# Stepwise mutation of a minibinder against a nucleotide modification associated domain-containing protein

The target is a nucleotide modification associated domain-containing protein, possibly a single domain of it.

Target sequence: MADTSNQYNDQIEKCRELFINKMHDYGSAWRILRLPSLTDQIFIKAQRIRGLQKNAEQKIAEDETSEFIGIVNYSVMALIQIEKGVVEQPDLSLEVATQLYDEHVAKTKQLMMDKNHDYGEAWRDMRVSSLTDLILQKLLRVKQIENNSGKTLVSEGIDANYQDIINYAVFALIHLEERKEDKKSIE

Starting binder sequence: SARARAEDEALFQRRLARARAEGYGELFLDWLFDPENTRRAGVSLDDIKRAARAYNDYSERRRR

Computed backbone of the complex, before any changes:
């Protein structure tokens, strides 16, 4: 429990740093993106990860990690877009955007902690490829919800599906970090 | 090595040219969330806003 919470926080801090750096550089231009656009981008990243997992000749060790970080951040952005709606002009200061980011991450982490308390930490025994397949399954559910009601149907649980995607991606990031540390200790 | 850097730069320029030609289609959000790519491309906030709108249209066309 304590180790999981710390591992989760460590991976989130990497994602958060990238989000803040982009907010410094370009503001909240992502507020223009419609929810299906974010869903499609997350799906493309998940498919890239599957391709990387099949290709034994992966030369850049951080490609898979970079894609999962993108999945976390795009999914948090999707949760913000669900809450606030799509806008025509950037409308958030860095302070407000970071506060929204942190609030959605806190809710998402609490959901993970509640599930671990009730059902254990089965994700520790899951392969990164299996976590990737679960992300794809959740994205298919998100697409179904989007198609039934367009962009306006929030009550169908679309937010819970994005929260699951975030948690699966963070679990994958934890696994990838542990692989890197294990490789260092052998050397 | 100089060769490895030259090949990396050529790949970057090819991807950037493709993104510009497609109005930042499927490559837009990768580009937005990689500060090295945005600095190398020399894009402005206005460029990012245009790319976001273009990606919305691209995504919508794929759904039809």

All structures here are predicted, and every binding outcome is inferred from them rather than measured.

## Step 1: L45R and S59R

Binder Leu45 grazes target Tyr26 and Ala29, while binder Ser59 rests against target Ser37 and hydrogen-bonds to Asp40. With arginine at both positions, predicted binding is reduced, and the starting design remains the incumbent. No reliable bound arrangement emerges; arginine may be too long for either site.

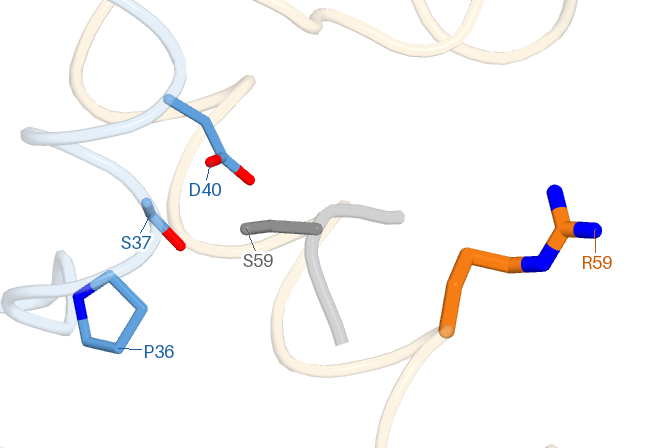
S59R overlaid on the incumbent's pose near target Pro36, Ser37 and Asp40, with the old side chain gray, the new one orange and target residues blue. Only one of the repeated predictions is pictured each time, with dashes for its possible hydrogen bonds; the discussion ignores those that don't recur across predictions.

## Step 2: D30A and D57Y

Binder Asp30 has no consistent partner, whereas binder Asp57 forms a salt bridge with target Arg34. The pair of mutations reduces predicted binding. The variant cannot be placed with confidence, plausibly because tyrosine lacks the charge that complements Arg34.

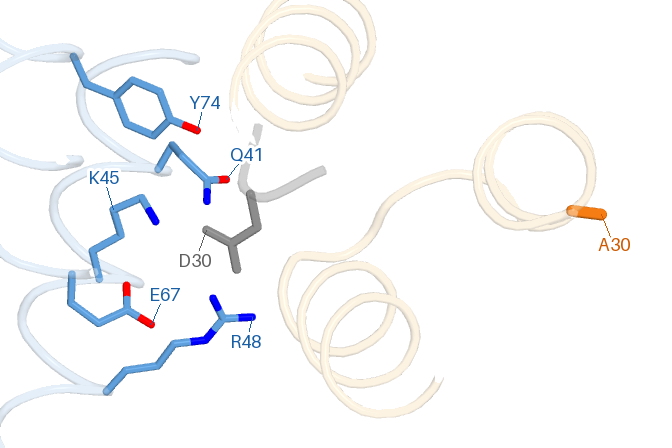
D30A overlaid on the incumbent's pose near target Lys45, Glu67 and Tyr74.

## Step 3: L29Y, L45W and R63Q

Binder Leu29 contacts target Gln41 and Tyr74, and binder Leu45 skims target Tyr26 and Ala29. Binder Arg63 meets target Pro36 and forms salt bridges with Asp40 and Glu146. Predicted binding is reduced, and the complex is uncertain. Glutamine cannot keep the salt bridges, though the larger aromatic residues could also be responsible.

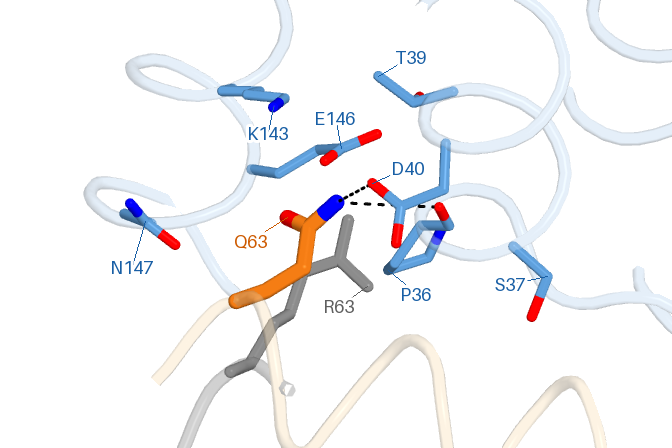
R63Q beside target Pro36, Asp40 and Glu146.

## Step 4: D30E, A52M and D57E

In the binder, Asp30 lacks a steady contact, Ala52 lies against target Ile32 and Leu33, and Asp57 pairs with target Arg34. These mutations leave predicted binding reduced, with no dependable pose. Both negative charges are retained, so added length or bulk is a likelier cause.

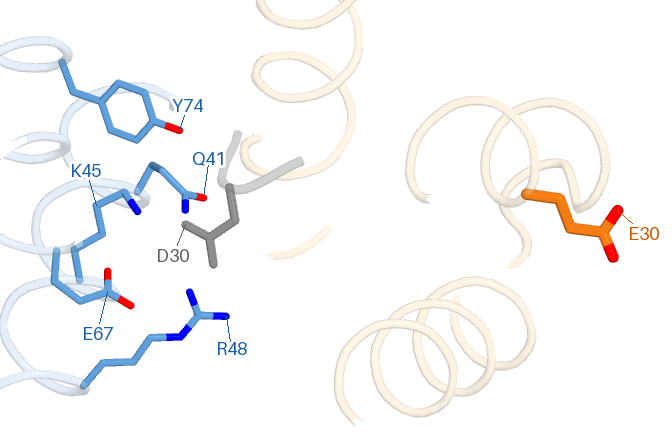
D30E superimposed on the incumbent's pose near target Lys45, Arg48 and Glu67.

## Step 5: D30T and D57L

Neutral residues replace the binder's unengaged Asp30 and its Asp57, the partner of target Arg34. Relative to the incumbent, predicted binding is reduced, and new contacts cannot be assigned. Every replacement of Asp57 so far accompanies a reduction, suggesting that its salt bridge matters, but Asp30 changes each time too.

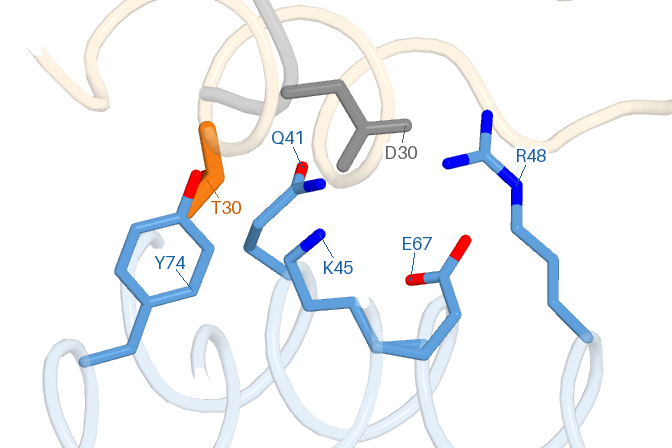
D30T overlaid on the incumbent's pose near target Gln41, Lys45 and Tyr74.

## Step 6: W31L and K49V

Binder Trp31 brushes target Lys22, and binder Lys49 leans on target Ile32 and Pro90. Predicted binding is improved, and this variant becomes the incumbent.

Val49 keeps both contacts, while Leu31 makes no lasting one. Binder Phe28 leaves target Leu33, and binder Arg62 loses its salt bridge to target Asp40. Valine may suit the nonpolar patch better than charged lysine, although its effect is not isolated.

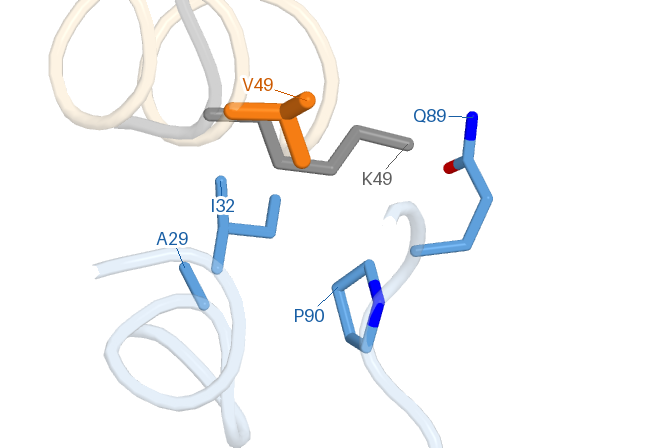
K49V beside target Ala29, Ile32 and Pro90.

## Step 7: L32V and R62P

Binder Leu32 now lightly touches target Tyr26, and binder Arg62 has no regular partner. Predicted binding is greatly reduced, and the binder's placement is unresolved. Proline probably disturbs the binder's fourth helix, which carries much of the interface; valine also favors helices less than leucine does.

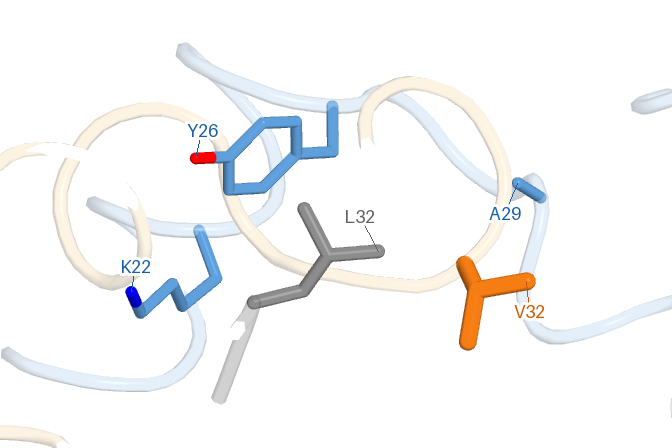
L32V superimposed on the incumbent's pose near target Lys22, Tyr26 and Ala29.

## Step 8: R15M, V49H and A52L

In the binder, Arg15 makes no steady contact, Val49 touches target Ile32 and Pro90, and Ala52 touches only Ile32. The result is greatly improved predicted binding, and all three mutations carry forward.

Met15 remains unengaged. His49 adds target Ala29 to its contacts, and Leu52 spans target Ala29, Ile32 and Leu33. The binder backbone gains hydrogen bonds from Gly23 and Tyr24 to target Arg48 and from Glu26 to target Gln41, while binder Phe33 leaves target Tyr74. Fuller coverage of the hydrophobic patch is a plausible reason, but no single mutation can be credited.

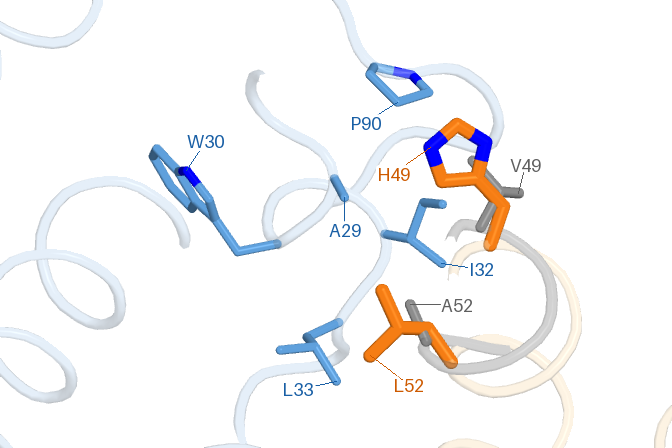
V49H and A52L beside target Ala29, Ile32, Leu33 and Pro90.

## Step 9: P35A, V43L and A54V

Binder Pro35 sits against target Tyr26; binder Val43, in a loop, and Ala54, in the fourth helix, have no consistent target contact. Together, the mutations sharply reduce predicted binding. No trustworthy complex is obtained, and the contacts do not explain a loss this large.

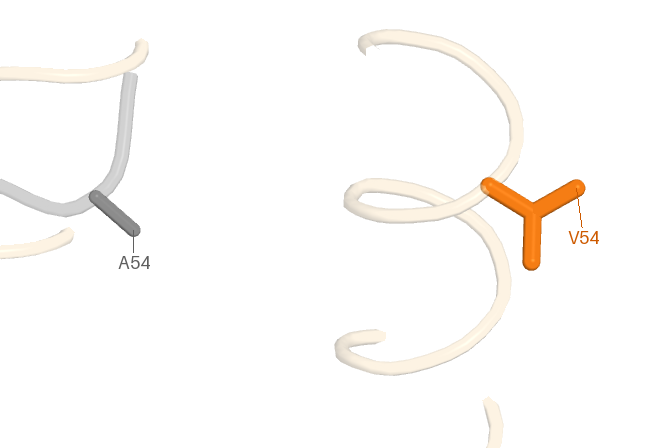
A54V overlaid on the incumbent's pose, with no target residue near enough to draw.

## Step 10: I48F, Y55L and R63Y

Binder Ile48 contacts target Tyr26. Binder Tyr55 touches target Leu33 and hydrogen-bonds to Gln41 and the Ser37 backbone. Binder Arg63 bridges target Asp40 and Glu146, also meeting Pro36 and Asn147. Predicted binding is strongly reduced.

Phe48 additionally reaches target Ala29, but Leu55 makes no hydrogen bonds, and Tyr63 engages only Asp40, without a salt bridge. The lost polar interactions probably outweigh the added packing.

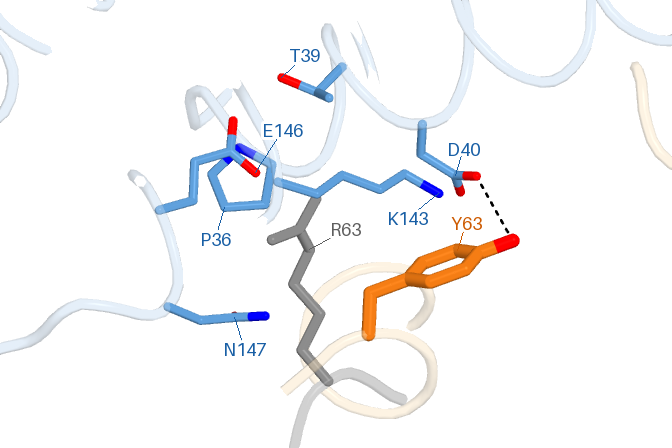
R63Y beside target Asp40, Lys143, Glu146 and Asn147.

## Step 11: L27D, F33S and H49I

Binder Leu27 lies along target Ile44, Lys45 and Arg48. Binder Phe33 covers target Tyr26 and Ala29, and binder His49 meets target Ala29, Ile32 and Pro90. A large reduction in predicted binding follows, with no convincing pose. Small polar residues at 27 and 33 would remove hydrophobic surface, which may account for it.

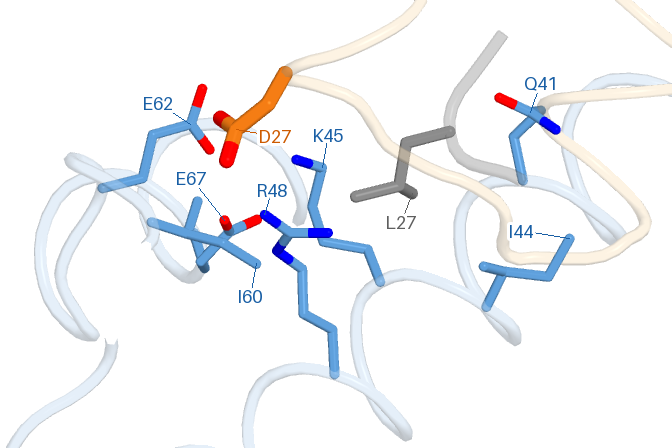
L27D superimposed on the incumbent's pose near target Ile44, Lys45 and Arg48.

## Step 12: E26Y and F33I

Binder Glu26 touches target Ile44 and bonds through its backbone to Gln41. Binder Phe33 contacts target Tyr26 and Ala29, with a backbone hydrogen bond to Lys22. Predicted binding is greatly reduced.

The new tyrosine keeps only Ile44, and Ile33 engages only target Tyr26. Binder Tyr24 and Arg63 lose their bonds to target Arg48 and Asp40, respectively, suggesting a shift across the interface.

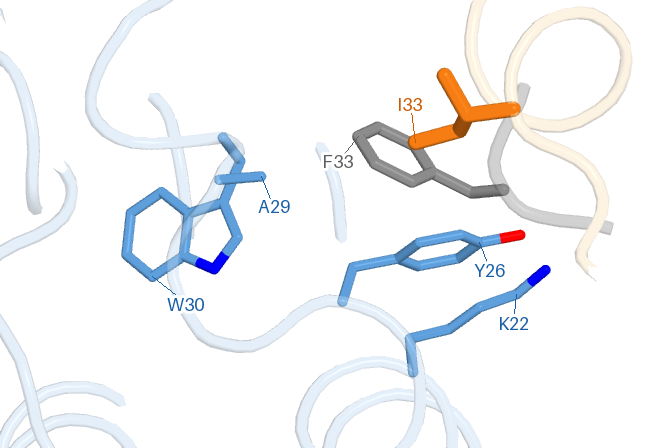
F33I beside target Lys22, Tyr26, Ala29 and Trp30.

## Step 13: L27I and I48L

Isomers replace binder Leu27, which contacts target Ile44, Lys45 and Arg48, and binder Ile48, which contacts target Tyr26. The exchange reduces predicted binding. Ile27 loses Ile44, although Leu48 gains target Ala29 and binder Phe33 gains target Trp30. Leucine's shape may matter at position 27, beyond its hydrophobicity.

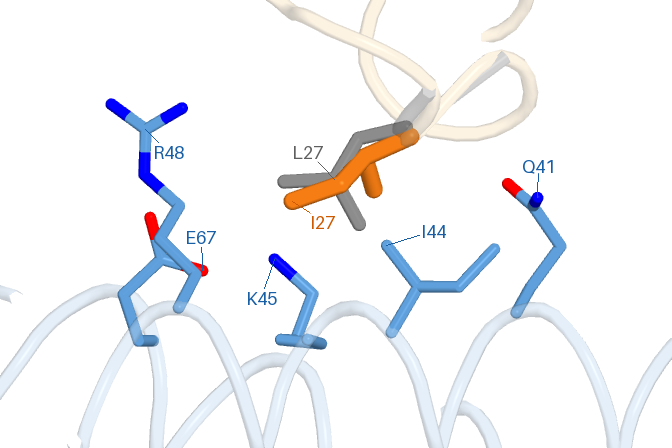
L27I beside target Ile44, Lys45 and Arg48.

## Step 14: G25W and T38Y

Gly25, in a binder loop, just reaches target Arg48, and binder Thr38 both touches and hydrogen-bonds to target Tyr26. Here predicted binding is steeply reduced.

Trp25 merely grazes target Ile44, and Tyr38 keeps the packing without the hydrogen bond. The bonds from binder Gly23 and Tyr24 to Arg48 also disappear. The loop may need glycine's flexibility, and tyrosine may be too long to bond as threonine does.

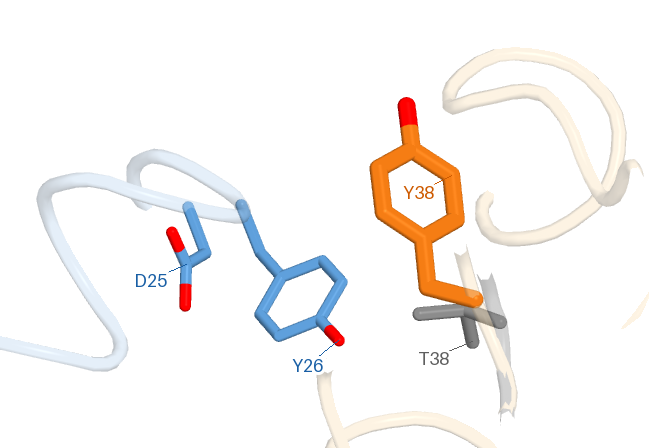
T38Y beside target Asp25 and Tyr26.

## Step 15: L31W and P35A

Binder Leu31, which has no steady contact, reverts to tryptophan, and binder Pro35, which rests on target Tyr26, becomes alanine. Predicted binding is improved, making this variant the incumbent.

Trp31 stays unengaged, while Ala35 contacts target Asp25. Binder Phe33 gains target Trp30, and binder Arg63 packs against target Lys143. Binder Gly23 and Tyr24 lose their bonds to target Arg48, and binder Thr38 no longer packs against Tyr26. These mixed changes do not clearly explain the gain. P35A also appears in step 9, so that reduction may reflect its companion mutations.

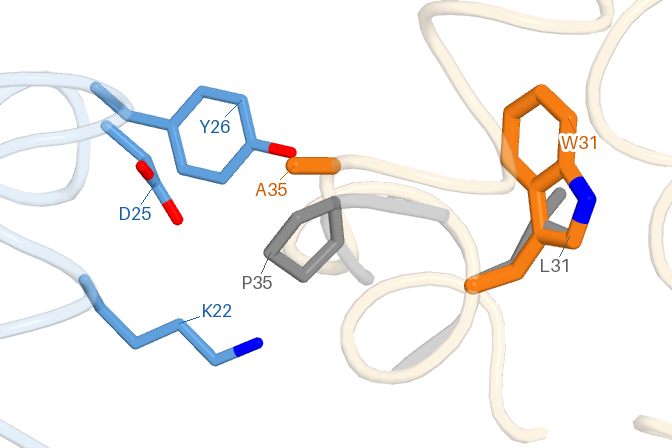
P35A and L31W with target Lys22, Asp25 and Tyr26.

## The resulting design and what the predictions favor

The best design is that of step 15. It carries R15M, P35A, K49H and A52L, and its predicted binding is greatly improved over the start, with a confidently modelled interface.

Final binder sequence: SARARAEDEALFQRMLARARAEGYGELFLDWLFDAENTRRAGVSLDDIHRALRAYNDYSERRRR

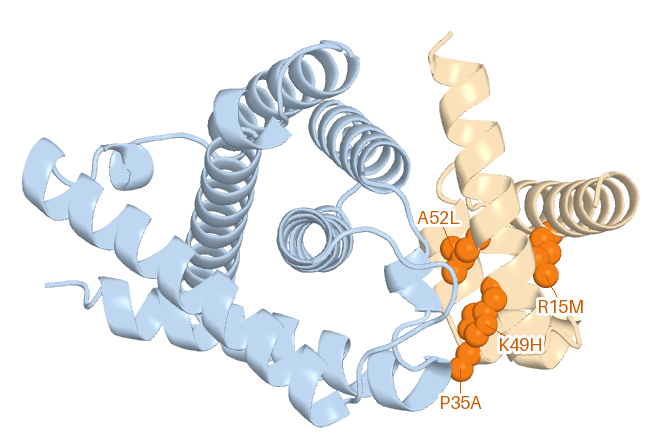
The final complex, with the target pale blue, the binder pale orange and side chains that differ from the start as orange spheres.

Because mutations come in groups, preferences at single positions are inferences. The predictions favor a binder helix that covers target Ala29, Ile32, Leu33 and Pro90 with substantial side chains, here His49 and Leu52. Along that helix they favor hydrogen-bonding residues at 55, 56 and 59 for target Ser37, Asp40 and Gln41, aspartate at 57 for target Arg34, and arginine at 63 for target Asp40 and Glu146.

Elsewhere, they favor leucine at binder position 27 against target Ile44, Lys45 and Arg48, and phenylalanine at 33 against target Tyr26 and Trp30. Binder Asp30 ultimately pairs with target Lys45. Changes to avoid, on these predictions, include neutralizing the charged partners, putting proline in the interface helix, enlarging binder Gly25 or Ser59, and shrinking or reshaping the hydrophobic side chains at 27 and 33.